Mutating a minibinder against a DUF2087 domain-containing protein

The target was a DUF2087 domain-containing protein from Actinomycetes.

Target sequence: MTRQALAGALADEGRRRVFAAVVLGAADPAEVAERAGLPPREVVTALRRLTDVGLLTDADGAYAVDEPRLRDLARTPRPTRPAEAPAETVLRTFVRDGVLVGLPAQRGRRRIVLEHIARRSFAPDTAYPERAVNDALRPWCASGGSDHVTLRRYLVDELLLTRDRGVYRRP

Starting binder: MEIVEKVRGKMTLKEADRLGERLIEEAAAKAPPDYEVDGMIQSFEDEDGEEKHTVIIYVRRKRR

The predicted pose of the binder on its target:
């Protein structure tokens, strides 16, 4: 099970509602449907999907979160982050006068900067052609700290923009 | 803030990320306990489409 498979499983609002209901203690499909506010057929499909990706277990129609599997996945080695700096300090370091000086090399700090850029540059749930994305990102790159193509690639890598055949969307 | 390493060159974005991680680890092993290490990546594509990155490692005193 990969991070991409987990993200895909929870990208749907209905599946998120179903997962949340099981987290809060609903065990059978009827309880889940009531708590999630979804039709029973949709709930059954969502439970199967969530079980298939490894987020839930199914014991004869009683569903539970697969906590051991989630704990194991969370222990997948990643570079240890330094103590987290306040977001204000990170932004002041890497963004000056509304332009990017450079991107943090530490991924946690980089995400803070990238989230800031995405929120100020794009409306949520809105599609943009690539040219519009480039135009929105160019001002951030005015000091020469990075180019807008690389910045766009970082935003996609962090899932702050999604890309499909040249069309970008901020989720 | 004091720059302790600066490497510029032709490399891919993934290579720049890996280099940055390694240099931060190396600098952190040498830094005094009251200092923290961080890094910055400045990325460009030249006219010929070659990716170039500058990886900068710096130290600063920890906030209280």
């Amino acid at each position: 099970m990969t991070r991409q498979a987990l993200a895909g499983a929870l990208a749907d609002e209905g599946r998120r509602r179903v997962f949340a209901a099981v987290v809060l203690g609903a065990a059978d499909p009827a309880e889940v449907a009531e708590r999630a506010g979804l039709p029973p057929r949709e709930v059954v499909t969502a439970l199967r999907r969530l079980t298939d990706v490894g987020l839930l277990t199914d014991a004869d129609g009683a569903y539970a979160v697969d906590e051991p599997r989630l704990r194991d996945l969370a222990r997948t080695p990643r570079p240890t982050r330094p103590a987290e700096a306040p977001a204000e300090t990170v932004l002041r370091t890497f963004v000056r006068d509304g332009v990017l000086v450079g991107l943090p090399a530490q991924r946690g700090r980089r995400r803070i900067v990238l989230e800031h850029i995405a929120r100020r540059s794009f409306a949520p749930d809105t599609a943009y052609p690539e040219r519009a994305v480039n135009d929105a990102l160019r001002p951030w790159c005015a000091s020469g700290g990075s180019d807008h193509v690389t910045l766009r690639r970082y935003l996609v890598d962090e899932l702050l923009l999604t890309r499909d055949r040249g069309v970008y969307r901020r989720p | 803030m004091e720059i302790v390493e600066k490497v510029r060159g032709k490399m891919t974005l993934k290579e720049a990320d890996r280099l940055g991680e390694r240099l931060i680890e190396e600098a952190a092993a040498k830094a005094p306990p009251d200092y923290e290490v961080d890094g910055m990546i400045q990325s460009f594509e030249d006219e010929d489409g070659e990716e170039k990155h500058t990886v900068i490692i710096y130290v600063r005193r920890k906030r209280r």

Every structure and outcome here was computed, and no binding was measured.

1. The mutant Q42Y gave a predicted loss. Gln42, on the binder's second strand, had hydrogen-bonded to the backbone of target Val101 and rested against Gly145. With tyrosine there, the binder could not be placed reliably. A rigid aromatic ring may have been hard to accommodate between these target loops, and the starting design remained the incumbent.

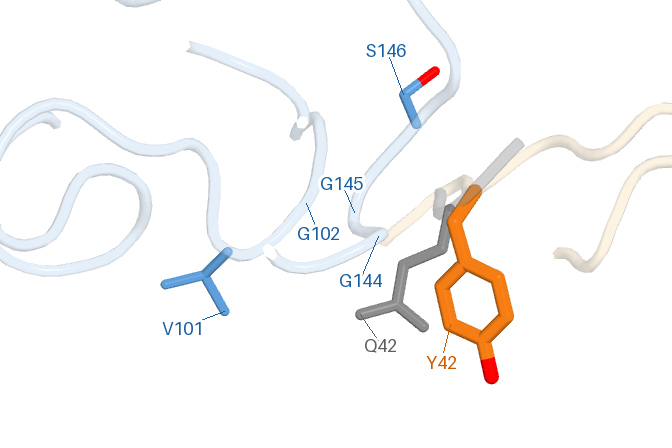
Q42Y is shown near target Val101, Gly102, Gly144, Gly145 and Ser146, with the old side chain gray, the new one orange and the target's residues blue. Here and below, any dashes link polar atoms that lie close in one sampled model; only those that persist from model to model count as bonds in the text.

2. I24V made no appreciable predicted difference. In the binder's first helix, Ile24 had lain against target Ala105 and Gln106. Valine, one carbon smaller, reached only Gln106, so the contact with Ala105 seemed dispensable. The incumbent kept its isoleucine.

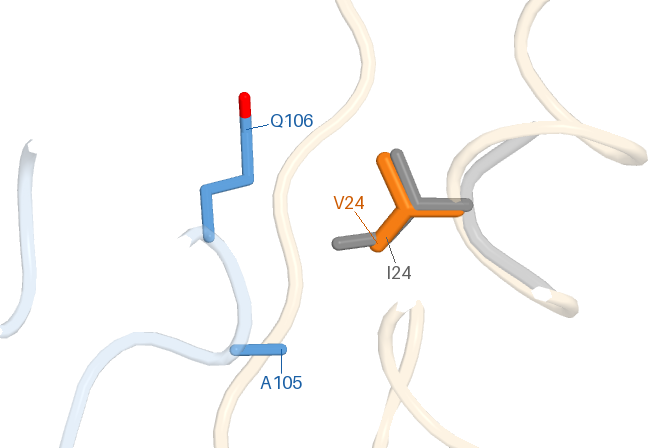
I24V is shown with target Ala105 and Gln106, the old binder laid onto the new pose.

3. With V37A, the prediction stayed about level. Val37, on the second strand, had used its backbone to hydrogen-bond to target Gln106. Alanine only grazed that residue, and the binder's neighboring Asp38 stopped packing against target Arg109. Neither contact appeared decisive, and Val37 stayed.

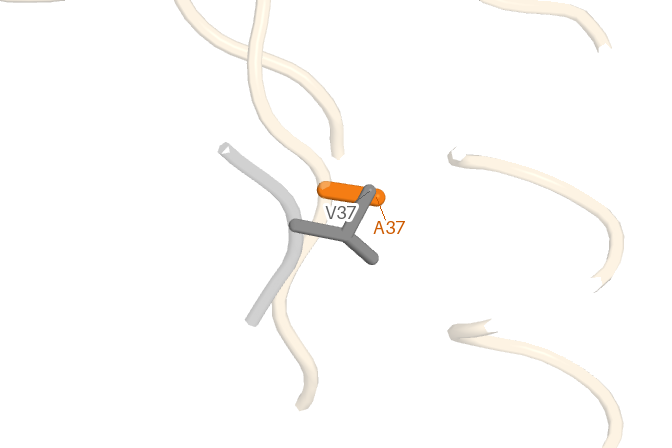
V37A is shown with no target residue near enough to draw.

4. F44V also came out roughly even in the prediction. Further along the strand, Phe44 had leaned on target Gly144 and Ser146, whereas valine merely brushed Gly144 and Asp147. The ring evidently added little by covering this loop, but removing it brought no benefit either, and the incumbent stood.

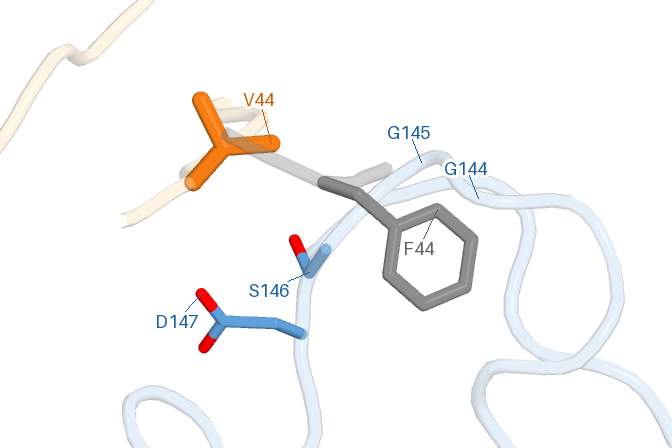
F44V is shown beside target Gly144, Gly145, Ser146 and Asp147.

5. A predicted loss followed from S43Y. The backbone of the binder's Ser43 had hydrogen-bonded to target Ser146 and to the backbone of Asp147, while the residue nestled against Thr150. The mutant had no dependable placement on the target. Backbone bonds require a close approach, which a side chain as large as tyrosine probably obstructed. Serine was retained.

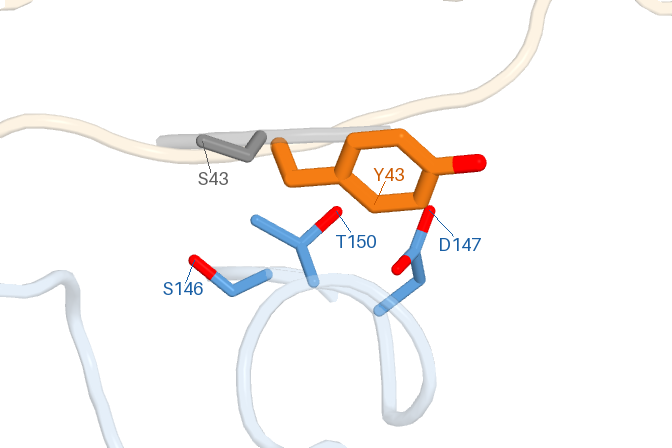
S43Y is shown with target Ser146, Asp147 and Thr150, the mutant laid onto the earlier design's pose.

6. R60Q left predicted binding essentially unchanged. Arg60, on the binder's third strand, had sat near target Arg109, putting positive charge beside positive charge. Neutral glutamine removed that pairing and formed no lasting contact of its own. Any repulsion had apparently been mild, and the mutation was not carried forward.

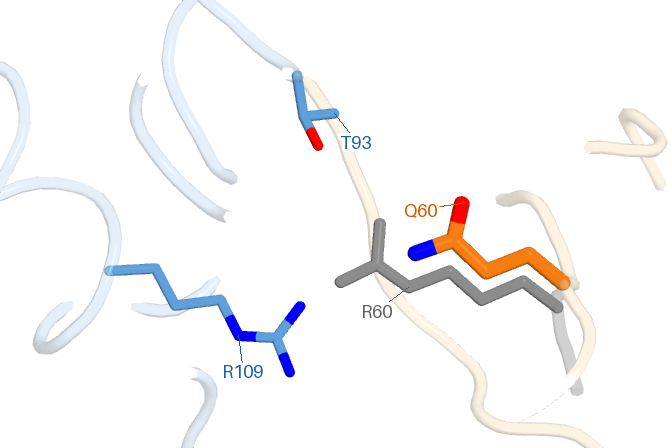
R60Q is shown near target Thr93 and Arg109.

7. For R60S, the predicted result was again a tie. Serine likewise took the charge away from target Arg109 without engaging the target consistently. Side-chain length thus seemed to matter little here, and the incumbent was unchanged.

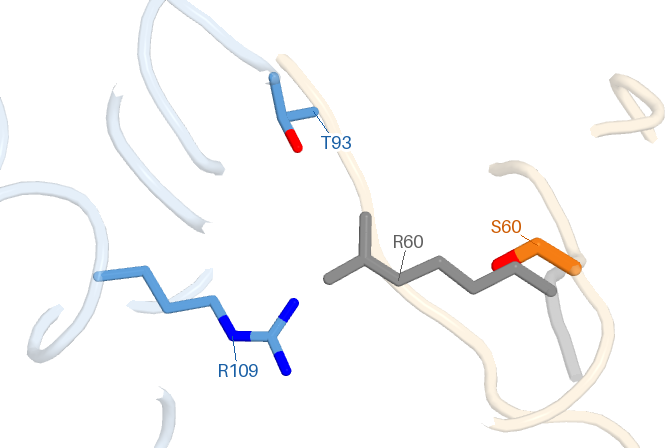
R60S is shown with target Thr93 and Arg109.

8. Q42L produced neither a predicted gain nor a loss. Leucine kept the contact that Gln42 had made with target Gly145 but could not hydrogen-bond to the backbone of Val101. Since that bond could be spared, the earlier loss with tyrosine more likely reflected size or shape. Gln42 remained.

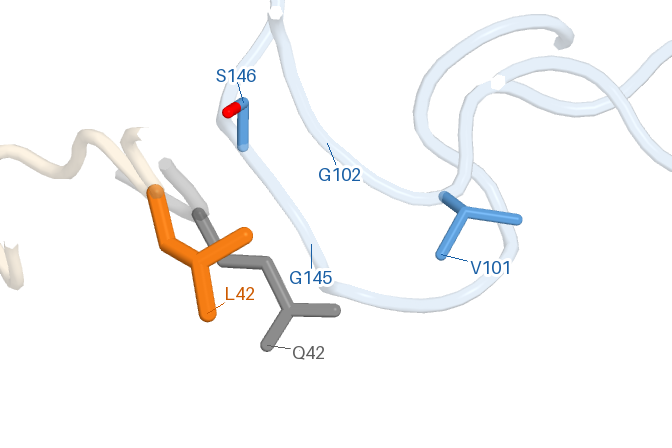
Q42L is shown among target Val101, Gly102, Gly145 and Ser146.

9. The prediction for R60Y was much the same as for the incumbent. Where the binder's arginine had faced the positive charge of target Arg109, tyrosine made a hydrogen bond to it. This looked like better chemistry, but polar bonds in exposed places compete with water and may be worth little. The mutant was set aside.

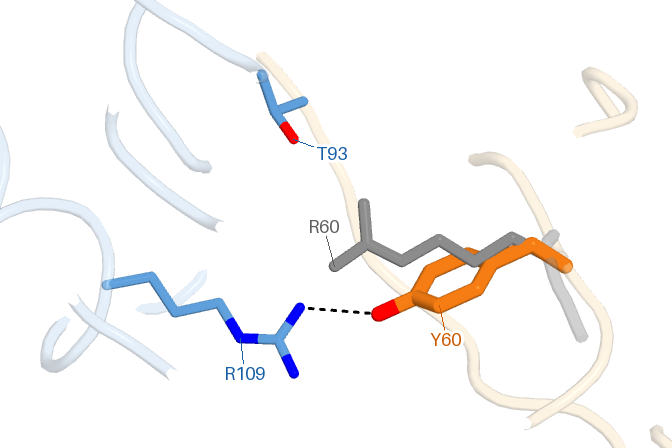
R60Y is shown alongside target Thr93 and Arg109.

10. R60E had no clear predicted effect. Reversing the charge could have allowed a salt bridge with target Arg109, but glutamate found no stable partner. Elsewhere, the backbone of the binder's Ser43 picked up a hydrogen bond to target Thr150. Position 60 appeared indifferent to charge as well as size, and it stayed arginine.

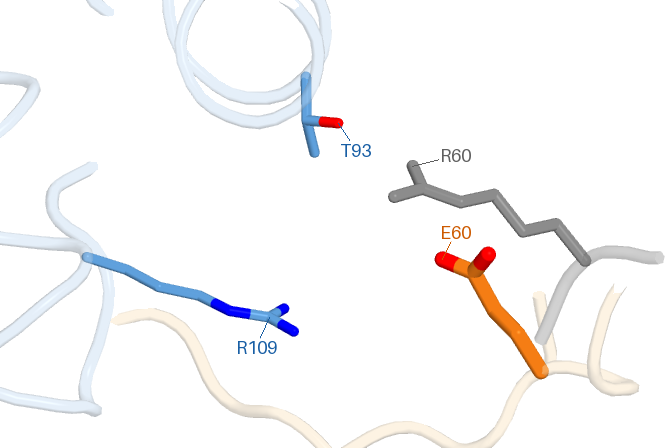
R60E is shown next to target Thr93 and Arg109.

11. E45R brought a predicted gain. Glu45, on the second strand, had made a backbone hydrogen bond to target Asp147. Arginine lost that bond and came near the positive charge of target Arg153, and the binder's Ser43 lost its backbone bond to Ser146. These contacts did not explain the gain, though removing a negative charge from beside Asp147 may have helped. This mutant became the incumbent.

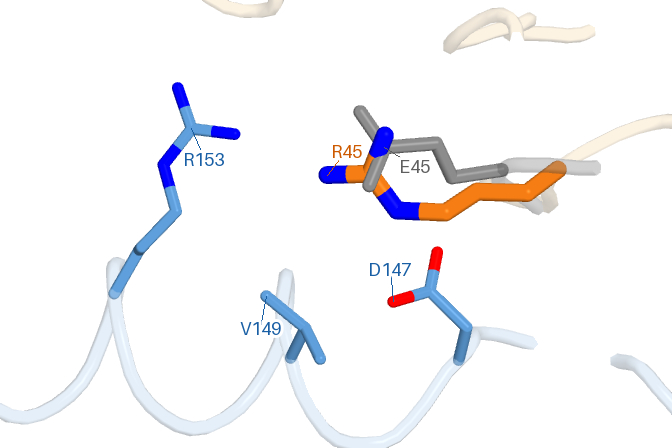
E45R is shown with target Asp147, Val149 and Arg153.

12. Against the new incumbent, R45F was predicted to do about as well. Phenylalanine removed the positive charge near target Arg153 and settled against Asp147. A positive charge was therefore apparently not required at position 45, where a large neutral side chain served equally. Arg45 was kept.

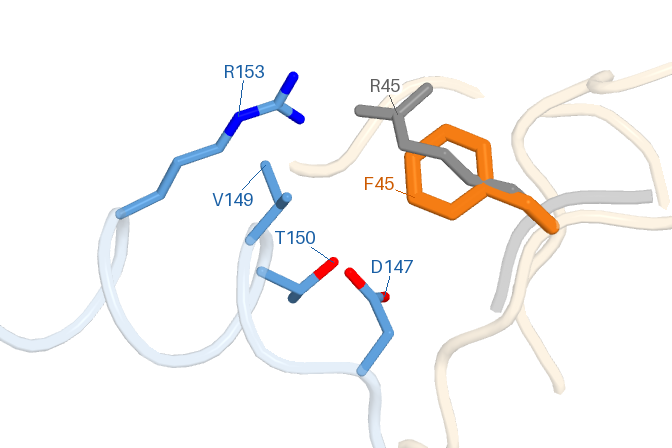
R45F is shown near target Asp147, Val149, Thr150 and Arg153.

13. Y58I led to a predicted loss. Tyr58, on the third strand, had made only glancing contact with target Thr93 and Phe94, and isoleucine made none that persisted. Other contacts shifted too. The binder's Asp38 lost its hydrogen bond to target Gln106 and moved against Phe94, its Ile24 gained contact with Gln106, and its Arg63 approached the similarly charged target Arg92. The ring may have helped hold the binder's sheet in position, and it was retained.

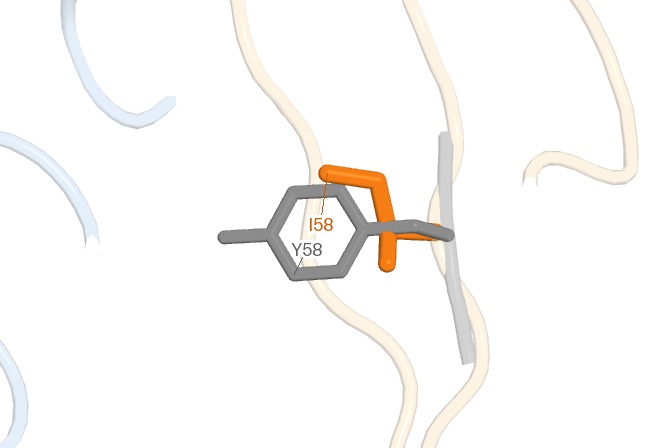
Y58I is shown with the old binder laid onto the new pose and no target residue near enough to draw.

14. Little changed in the prediction with E25D. Glu25, in the first helix, had only skimmed target Gln4, and the shorter aspartate had no regular contact with the target. The position seemed peripheral, and the incumbent held.

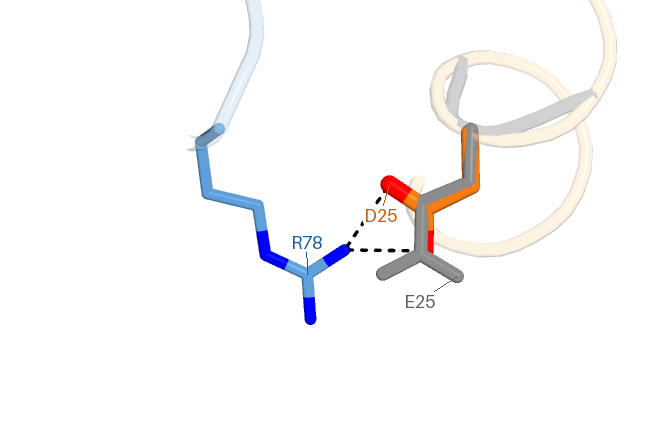
E25D is shown with target Arg78, the old binder laid onto the new pose.

15. R45V resulted in a predicted loss. Like phenylalanine, valine removed the charge that the binder's Arg45 had placed near target Arg153, but it scarcely reached Asp147. Taken together, the mutants at this position suggested a preference for a large side chain without negative charge. Arginine stayed.

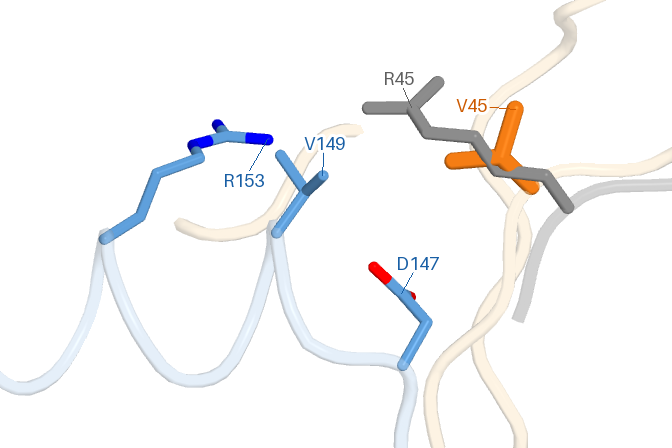
R45V is shown beside target Asp147, Val149 and Arg153.

16. With D17Q came a predicted gain. In the incumbent's first helix, Asp17 had formed a salt bridge with target Arg110 and a hydrogen bond to Tyr154. Glutamine gave up both and lay against Arg110 instead, while the binder's Arg45 gained a salt bridge with target Asp147. The longer, neutral side chain may have let the binder settle more favorably, although the contacts alone did not establish the cause. The mutation was kept.

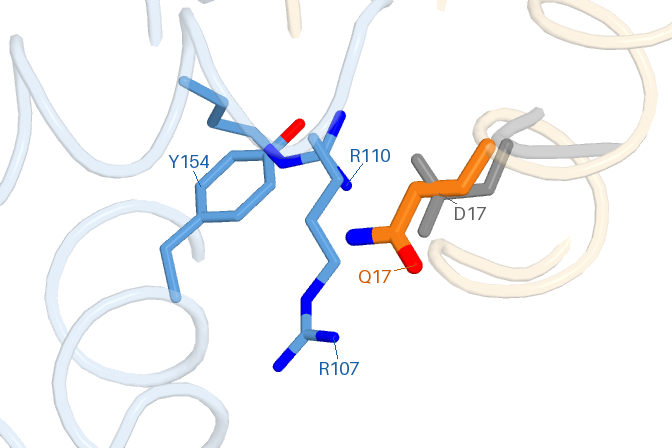
D17Q is shown with target Arg107, Arg110 and Tyr154.

The best design overall was D17Q+E45R. It showed a large predicted gain over the start, and its interface was modelled with confidence.

Final binder: MEIVEKVRGKMTLKEAQRLGERLIEEAAAKAPPDYEVDGMIQSFRDEDGEEKHTVIIYVRRKRR

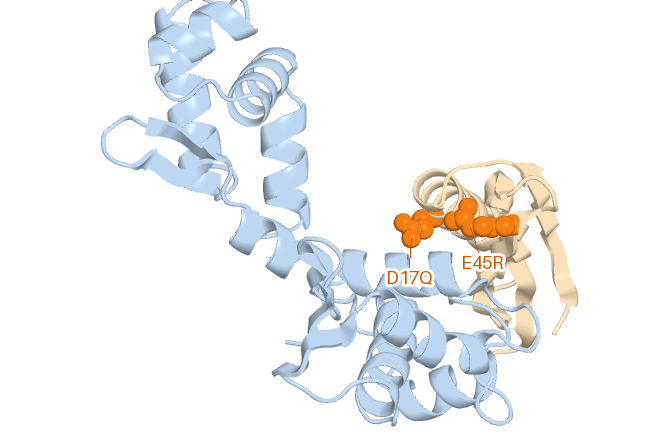
The final complex is shown with the target pale blue, the binder pale orange and the side chains that differ from the start as orange spheres.

What the predictions favored for this target was a binder strand laid closely along its loops. The backbones of the binder's Gly39, Ile41 and Ser43 hydrogen-bonded to those of target Ala105, Leu103, and Gly145 and Asp147, respectively. Binder Met40 supplied a hydrophobic side chain against Phe94, Val101 and Gly102, and Asp38 engaged Gln106 and Arg109. From the binder's helix, Leu13 rested on target Thr150, Arg153 and Tyr154, and Ile24 on Ala105 and Gln106. Salt bridges joined binder Lys14 to target Asp157 and binder Glu51 to target Arg153. Of these binder positions, only 24 and 43 were mutated, so the importance of the others was inferred from the modelled structure.

Among the side chains tried, the predictions favored a small serine at binder position 43, glutamine or leucine at 42, and a large residue, arginine or phenylalanine, at 45. They preferred neutral glutamine to aspartate at 17, despite the positive target residues nearby, and tyrosine to isoleucine at 58. Positions 24, 25, 37, 44 and 60 tolerated the replacements tested without benefiting from them. The predictions argued for avoiding tyrosine at 42 or 43, glutamate or valine at 45, and the loss of the ring at 58.